# An antibody Fv against ferrous iron transport protein A

The target is ferrous iron transport protein A from Rhodospirillales.

Target sequence: MVSNDLSGIAGESLFPLSTAVAGDRLVISALDAGKGLGRRLADLGLPIGTEIEVVHRQHGGRLVVARDASRVALGASMTRKIMVRRSNGAGTGETTE

Starting heavy (HC) and light (LC) variable domains, each numbered sequentially: VH: EVQLQESGPSLVKPSQTLSLTCSVTGDSIYNDYWSWIRKFPGNKLEYMGYIDLEGKTYYHPSLKSRISITRDTSKNQHYLQLSSVTTEDTATYYCANLIRGYWGEGTLVTVSA VL: DIVLTQSPATLSVTPGDSVSLSCRASQSIRIHLHWYQQKSHESPRLLIKYISMQASGIPSRFSGSGSGTDFTLSINSVETEDFGMYFCQQSYNGSTTFGGGTKLEIK

A model of the two together, with the target as the first chain:
């Protein structure tokens, strides 16, 4: 399958953060939850739109993610409800300039 | 708790523009994803397109020349317009949030002379 | 477009039977396969997302399995409320398509 153009990005290509593996570079794109999770993520510096990297997986579906220099541990219940897309620096979903 | 309701005309003449409204209650449409899907006679479902959290729209290529999805966050509504309809556009139209699994009740639109 | 082929087109069963519904994708869609139920005069209801994740409020008798191109929805001990249409949906790579459906009807 070809890479997405701008019309093919967001919502419909999303997957749960809980399925991600170490080294994945991702963008937090949607929440399968009410407003409480969104506020909690914003308080952690991980609002929708934030690019993260999965640093490693921990036991029970927990993940450690990096945003810039900060690392945040996320529990399994959160990672199942945080929907992400892959961040692709090579033309997919990316704007120039 | 979250409810979606489609509204608009049930009968549209060929060559006219079909216009539907999706009203959302129980949550804000801001910062989320909203889709339109239609179901043809014979139970065939077709994804039409969506509007993303930034207000950008994405349409199925077969409809791209005739479709417009818009929103008004102050009214908590999003809209479908489909121009130049034919009898082949007769279907039940649903609005949805496919990420969360919310669907409206659907509205049957018949395109007939 | 990625084509989803559901089989069988119709299943006639007695309440209490266990059944499996098949969905085959024309190419690998990795984990991006979801299942819906639609009863007569109702909107679609999400049952299973991402192959095997049960949606909120869905009875445990519904389960999903599969990988890549071949996916299965299983219903353990069908109840009278389960009769209706079942659709698979894929959301791989920014595209969305639905299968043609399987009708589950009472024998």
């Amino acid at each position: 399958m070809v890479s997405n153009d701008l019309s093919g990005i967001a919502g419909e290509s999303l997957f749960p953060l809980s399925t991600a593996v170490a080294g994945d570079r991702l963008v937090i794109s949607a929440l399968d939850a009410g407003k409480g999770l969104g506020r909690r993520l914003a308080d952690l510096g991980l609002p929708i739109g934030t690019e993260i990297e999965v640093v490693h997986r921990q036991h029970g579906g927990r993940l450690v993610v990096a945003r810039d220099a900060s690392r945040v541990a996320l529990g399994a219940s959160m990672t199942r409800k945080i929907m992400v897309r892959r961040s692709n620096g090579a033309g997919t979903g990316e704007t120039t300039e | 708790e979250v409810q979606l309701q489609e509204s608009g005309p049930s009968l549209v003449k060929p060559s006219q523009t079909l216009s539907l409204t999706c009203s959302v209650t129980g949550d804000s449409i801001y910062n989320d994803y909203w889709s339109w899907i239609r179901k043809f006679p014979g139970n065939k479902l077709e994804y039409m397109g969506y509007i993303d959290l930034e207000g950008k729209t994405y349409y199925h290529p077969s409809l791209k020349s005739r479709i417009s999805i818009t929103r008004d966050t102050s009214k908590n509504q999003h809209y479908l317009q489909l121009s130049s309809v034919t009898t082949e556009d007769t279907a039940t139209y649903y609005c949805a949030n496919l990420i969360r699994g919310y669907w409206g009740e659907g509205t049957l639109v018949t395109v007939s002379a | 477009d990625i084509v989803l082929t559901q089989s069988p087109a119709t299943l006639s069963v007695t309440p209490g039977d266990s059944v499996s519904l098949s969905c085959r994708a024309s190419q690998s869609i990795r984990i991006h396969l979801h299942w819906y139920q639609q009863k007569s005069h109702e909107s679609p209801r999400l049952l299973i997302k991402y192959i095997s994740m049960q949606a909120s409020g869905i009875p445990s008798r519904f389960s999903g399995s599969g990988s890549g191109t071949d996916f299965t929805l299983s219903i353990n001990s069908v109840e009278t409320e389960d009769f209706g249409m079942y659709f698979c949906q894929q959301s791989y790579n920014g595209s969305t398509t639905f299968g043609g459906g399987t009708k589950l009807e009472i024998k």

Nothing here rests on measurement; every structure and every effect on binding is a prediction.

## The heavy-chain loops

Round 1 makes the swap HC L98G in CDR-H3, where the leucine has no lasting contact with the target. One would expect the variant to bind about as tightly as the starting design, which remains the parent sequence. The glycine is equally idle, although the pose shifts and HC I99 meets target D32.

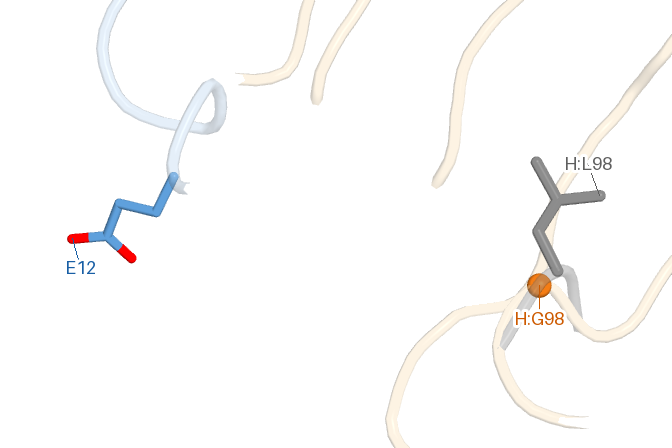
HC L98G near target E12, with the old side chain gray, the new one orange and the target blue. Each close-up shows one of several predicted models, with close polar atoms joined by dashes; the description keeps to bonds found in a majority of the models.

Round 2 tries HC Y50I in CDR-H2, replacing a tyrosine that grazes target I9. Once the swap is made, the predicted interaction is strengthened, and the variant becomes the parent sequence. The isoleucine makes no steady contact, but HC D27 and the backbone of HC Y30 now engage target K35, so the benefit is probably indirect.

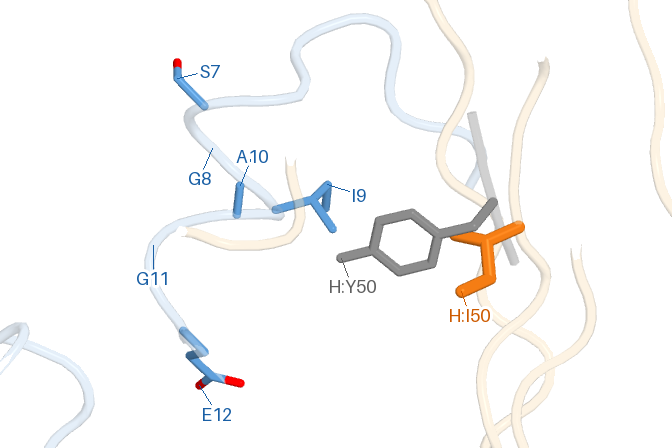
HC Y50I beside target residues S7 to E12.

Round 3 combines HC L53Y and HC E54R in CDR-H2. The leucine brushes target S29 and I48, while the glutamate has no steady partner. In silico, the pair should raise affinity, and both swaps are carried forward. HC Y53 lies against target S29, I48 and G49 and hydrogen-bonds to R85. In the shifted pose, HC D27 gains a salt bridge to target K35, though HC Y30 and Y33 lose hydrogen bonds. A broad ring with a polar tip plausibly suits this patch, whereas HC R54 sits near the like charge of target R85; neither swap is tested alone.

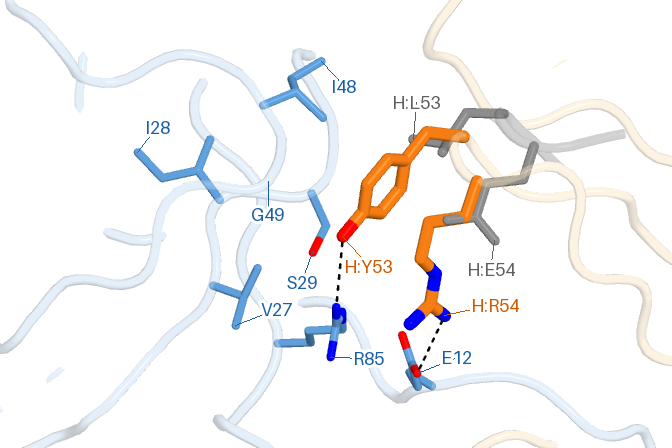
HC L53Y and E54R with target S29, I48, G49 and R85.

Round 4 tests HC I29L at a CDR-H1 position with no steady target contact. Seemingly, the variant's predicted affinity is lower than that of the parent sequence. The leucine finds no partner either, and the pose moves, separating HC D27 from target K35 and HC Y33 from target S29. Altered branching may reposition the loop in this background.

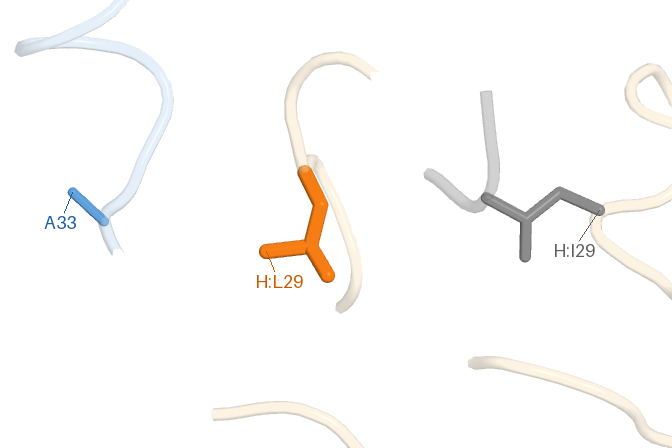
HC I29L near target A33, with the old binder laid onto the new pose.

## CDR-H2 and the light-chain loops

Round 5 pairs HC Y53D with LC I31D. The tyrosine covers the target patch around I48 and bonds to R85; the CDR-L1 isoleucine rests on target T19. One would expect this variant to bind far more weakly than the parent sequence. No reliable pose emerges. Burying short, charged side chains in place of these packing groups is probably costly.

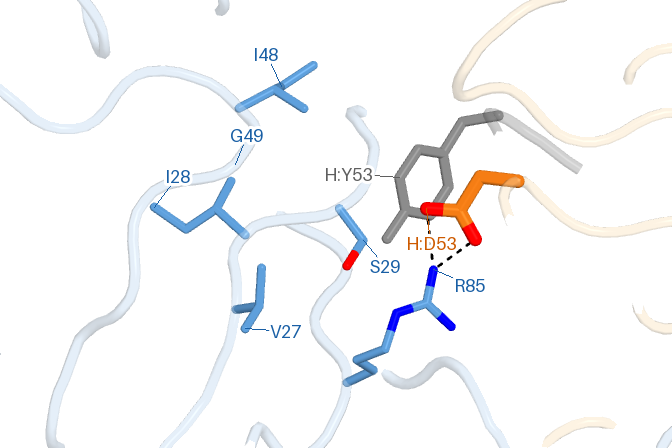
HC Y53D with target S29, I48, G49 and R85.

Round 6 makes HC R54S and LC G94A. The arginine lies near target R85, and the CDR-L3 glycine hydrogen-bonds, backbone to backbone, with target A10 and G11. Once both swaps are made, the modelled interaction is severely undermined. Neither new residue holds a contact, and HC D27 loses target K35. Glycine may permit a backbone shape that alanine disfavors, though the arginine's removal could also matter.

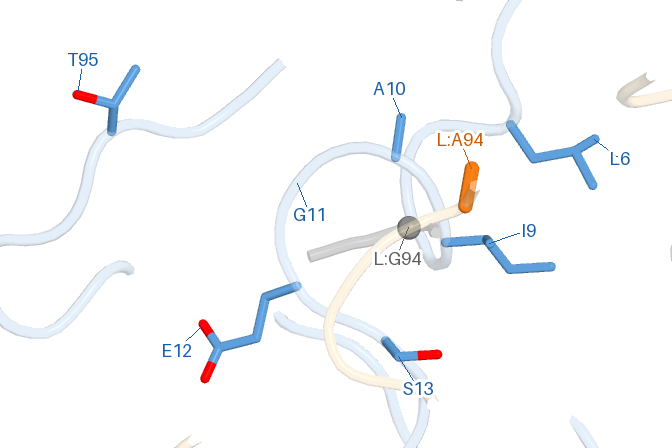
LC G94A with target A10, G11 and nearby residues.

Round 7 introduces HC Y58G and LC Y50R. HC Y58 leans on target A10 and G11; LC Y50, in CDR-L2, bonds to the target's L14 backbone and nestles against F15, P16 and M83. In silico, the swaps should lower affinity sharply. The complex cannot be placed with confidence. Glycine offers no side chain, and arginine likely fits the nonpolar patch poorly, so either could be responsible.

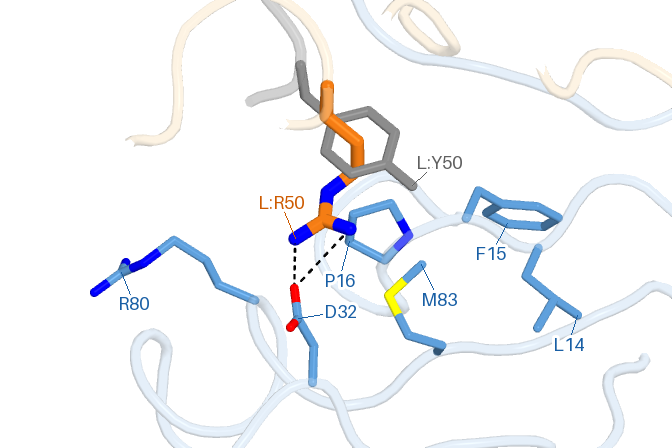
LC Y50R with target L14, F15, P16 and M83.

## CDR-H1 and its neighbors

Round 8 tries HC N31W, where the asparagine touches target I48. Seemingly, the variant's computed affinity is lower than that of the parent sequence. Tryptophan still reaches I48, but the pose shifts and HC D27, Y33 and Y53 each lose some packing. The extra bulk appears to unsettle its neighbors without finding new partners.

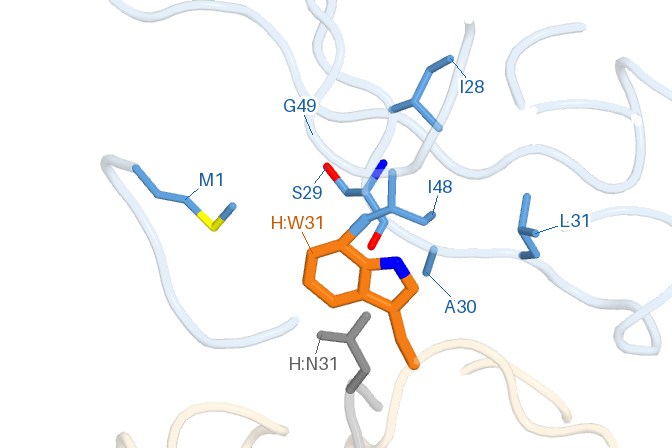
HC N31W near target S29, I48 and G49, with the old binder laid onto the new pose.

Round 9 revisits HC I29L, reverses an earlier swap with HC I50Y, and adds LC N93T. HC I29 has no steady partner, HC I50 skims target A10, and LC N93 lightly touches target L6, G11 and S13. One would expect the variant to bind more tightly than the parent sequence, which it replaces.

In the shifted pose, HC L29 sits against target L31 and K35, while HC Y50 meets target G11 and bonds to the E12 backbone. LC T93 has no lasting contact. HC Y33 gains a hydrogen bond to target E12, and HC D27 trades its salt bridge for a bond to the backbone of target K35. Since HC I29L alone is unfavorable, and isoleucine is preferred at HC 50 in round 2, these residues' value seems to depend on their surroundings. No single swap can take the credit.

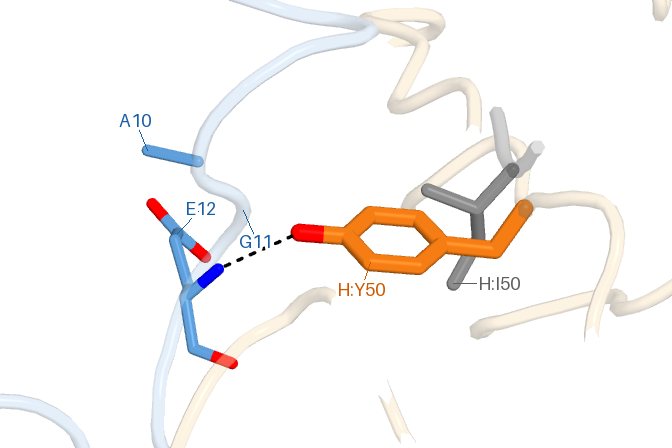
HC I50Y with target A10, G11 and E12.

Round 10 makes HC I99F in CDR-H3, where the isoleucine fits against target A30 and D32. Once it is made, the predicted interaction is greatly weakened. The phenylalanine leaves those partners for target L14 as the pose shifts, suggesting that the original niche suits a compact, branched side chain better than a ring.

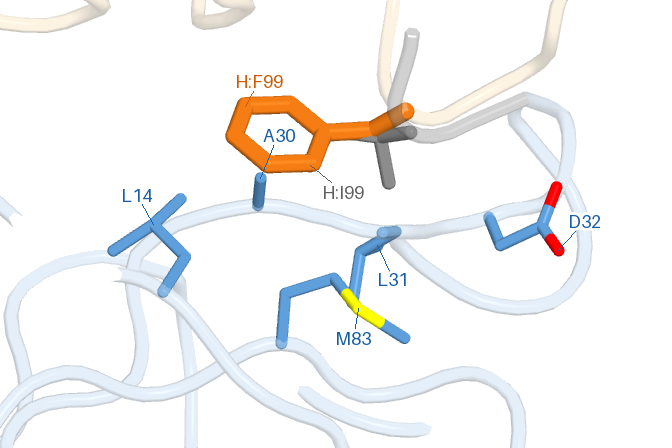
HC I99F with target L14, A30 and D32.

Round 11 tests HC W34Q, replacing a CDR-H1 tryptophan without steady target contact. In silico, the swap should leave affinity about unchanged, and it is not kept. The glutamine also stays off the target. Hydrogen bonds from HC Y33 to target E12 and LC H32 to target S13 disappear, so the contacts do not explain the neutral result.

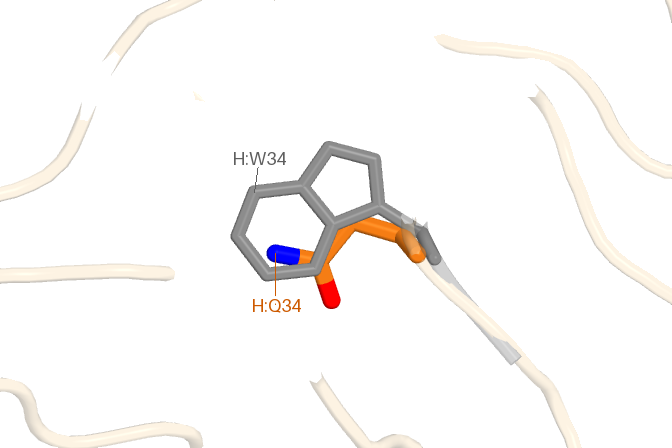
HC W34Q, with no target residue close enough to draw.

Round 12 joins HC Y30T with LC S91D. The tyrosine has no stable contact, and the CDR-L3 serine grazes target S13. Seemingly, predicted affinity is far lower than for the parent sequence. The LC D91 backbone bonds to target S13, but HC D27 loses target G34 and K35, and HC L29 loses target L31. The tyrosine may support CDR-H1, or the new charge may displace the binder.

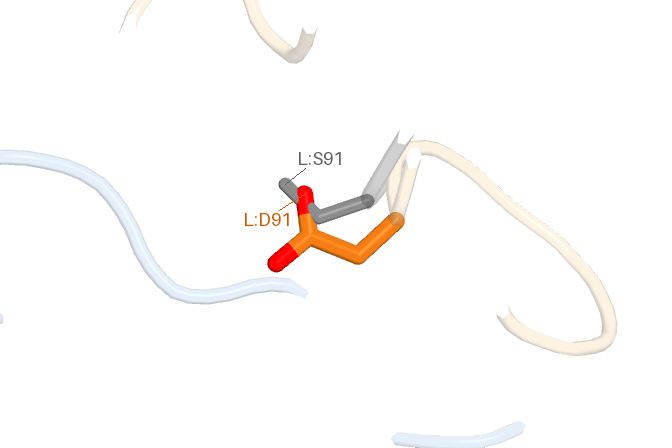
LC S91D, with no target residue within drawing range.

## Around target E12 to P16

Round 13 makes HC Y33S, R54Y and Y59W. HC Y33 hydrogen-bonds to target E12 and contacts L14, S29 and A30. HC R54, still near target R85, now forms a salt bridge with E12, and HC Y59 pairs backbones with target G8. One would expect far weaker binding than with the parent sequence. No dependable pose results; removing these partners of E12, along with the HC Y33 ring, is a plausible cause.

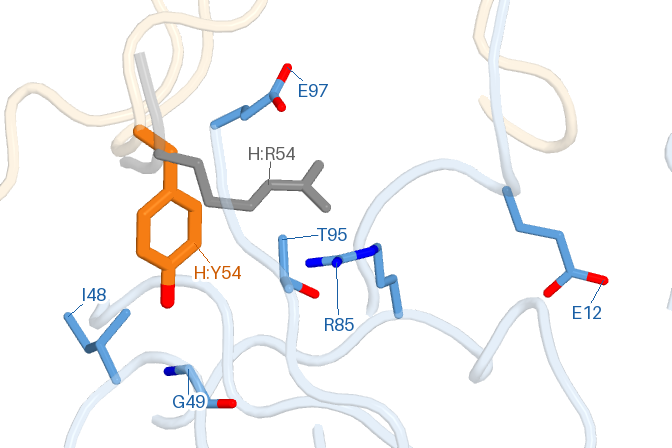
HC R54Y with target E12, I48, G49 and R85.

Round 14 alters CDR-L3 with LC Y92L, G94D and S95D. The tyrosine's backbone bonds to target S13, the glycine brushes target G11 and E12, and the serine has no steady partner. Once the swaps are made, the computed interaction is badly undermined. LC L92 retains a backbone bond to S13, but the aspartates make little contact and the binder adopts a different pose. Repulsion from target E12 or lost glycine flexibility may contribute.

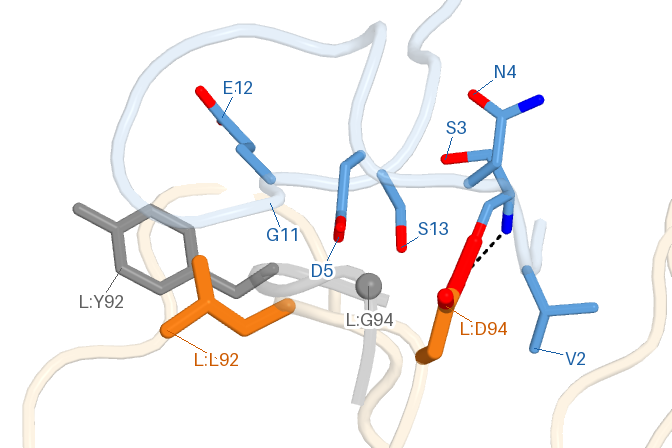
LC Y92L and G94D near target G11, E12 and S13.

Round 15 couples HC N31Y with LC Y50L. The asparagine now only skims target I48, while the tyrosine holds the target's L14 backbone and its F15, P16 and M83 patch. In silico, the pair should lower affinity greatly, and no trustworthy pose is found. Leucine is nonpolar but lacks the ring and hydroxyl. Together with round 7, this suggests that LC Y50 matters, although neither round isolates it.

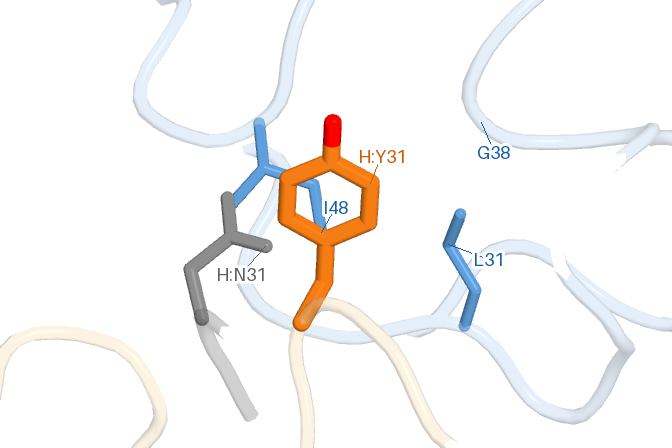
HC N31Y with target L31, G38 and I48.

Round 16 brings together HC N31F, HC R54S and LC G94S. The asparagine grazes target I48, the arginine pairs with target E12, and the glycine brushes target G11 and E12. Seemingly, modelled affinity falls far below that of the parent sequence. Neither new HC residue holds a contact, LC S94 just reaches target G11, and CDR-H1 loses contacts with target L31, G34 and K35. The missing salt bridge is one likely contributor.

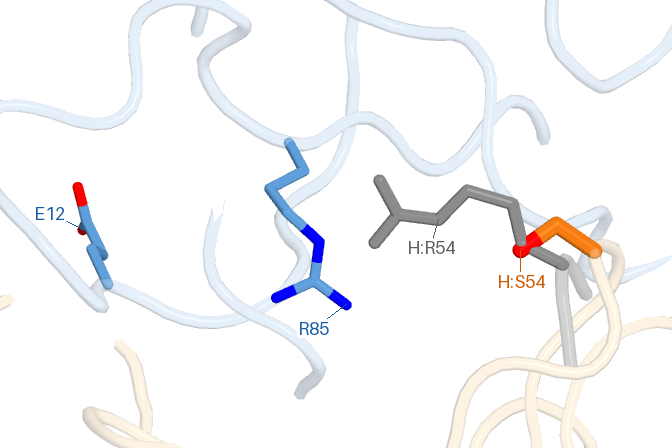
HC R54S with target E12 and R85.

Round 17 tries HC Y33W and LC K49H. The tyrosine engages target E12, L14, S29 and A30; the framework lysine forms a salt bridge with target D32. Once both swaps are made, the predicted interaction is much weaker. Tryptophan contacts E12 and L14 and bonds to the S29 backbone, but gives up the E12 hydrogen bond, and histidine scarcely reaches D32. Poorer pairing with these acidic target residues may explain the loss.

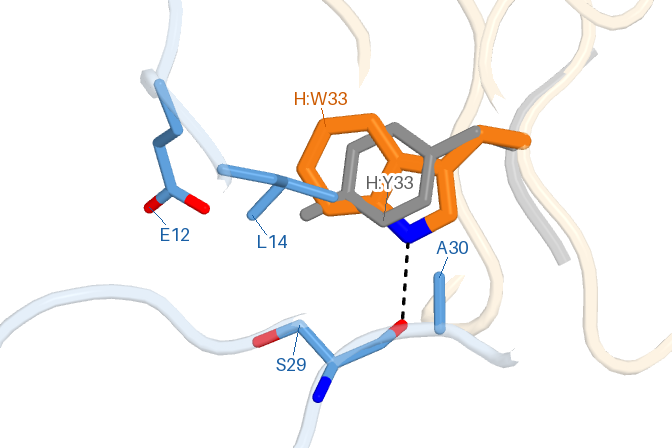
HC Y33W with target E12, L14, S29 and A30.

## The whole interface

The best design comes from round 9 and is predicted to bind far better than the start. It carries HC I29L, L53Y and E54R and LC N93T, with tyrosine restored at HC 50.

Final sequence: VH: EVQLQESGPSLVKPSQTLSLTCSVTGDSLYNDYWSWIRKFPGNKLEYMGYIDYRGKTYYHPSLKSRISITRDTSKNQHYLQLSSVTTEDTATYYCANLIRGYWGEGTLVTVSA VL: DIVLTQSPATLSVTPGDSVSLSCRASQSIRIHLHWYQQKSHESPRLLIKYISMQASGIPSRFSGSGSGTDFTLSINSVETEDFGMYFCQQSYTGSTTFGGGTKLEIK

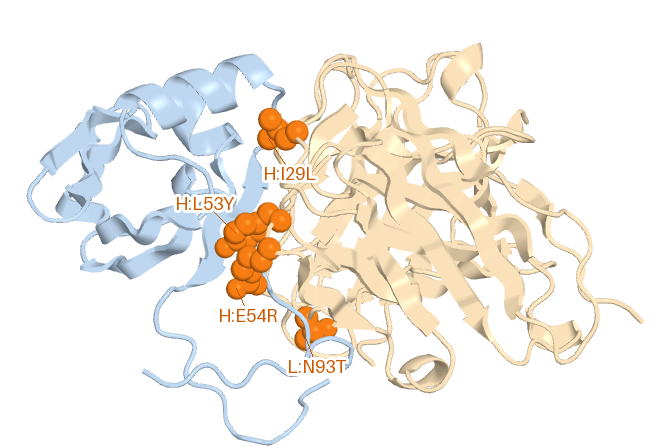
The final complex, with the target pale blue, the binder pale orange and side chains that differ from the start as orange spheres.

The predictions favor tyrosines that combine packing with a hydrogen bond: HC Y53 at target S29, I48 and R85, HC Y33 at target E12 and L14, and LC Y50 at target L14 to P16 and M83. HC Y58 covers target G8 to G11, while the preference at HC 50 depends on context. They also favor positive partners for the target's acids, with HC R54 at E12, HC K56 at D5 and LC K49 at D32. Much of this rests on modelled contacts and combined swaps.

Aliphatic side chains suit HC 99, against target A30 and D32, and HC 29, where leucine reaches target L31 and K35 in the final background. The predictions argue against large rings at HC 31 and 99, and, less directly, against replacing LC G94 or adding aspartate at HC 53, LC 31 or in CDR-L3.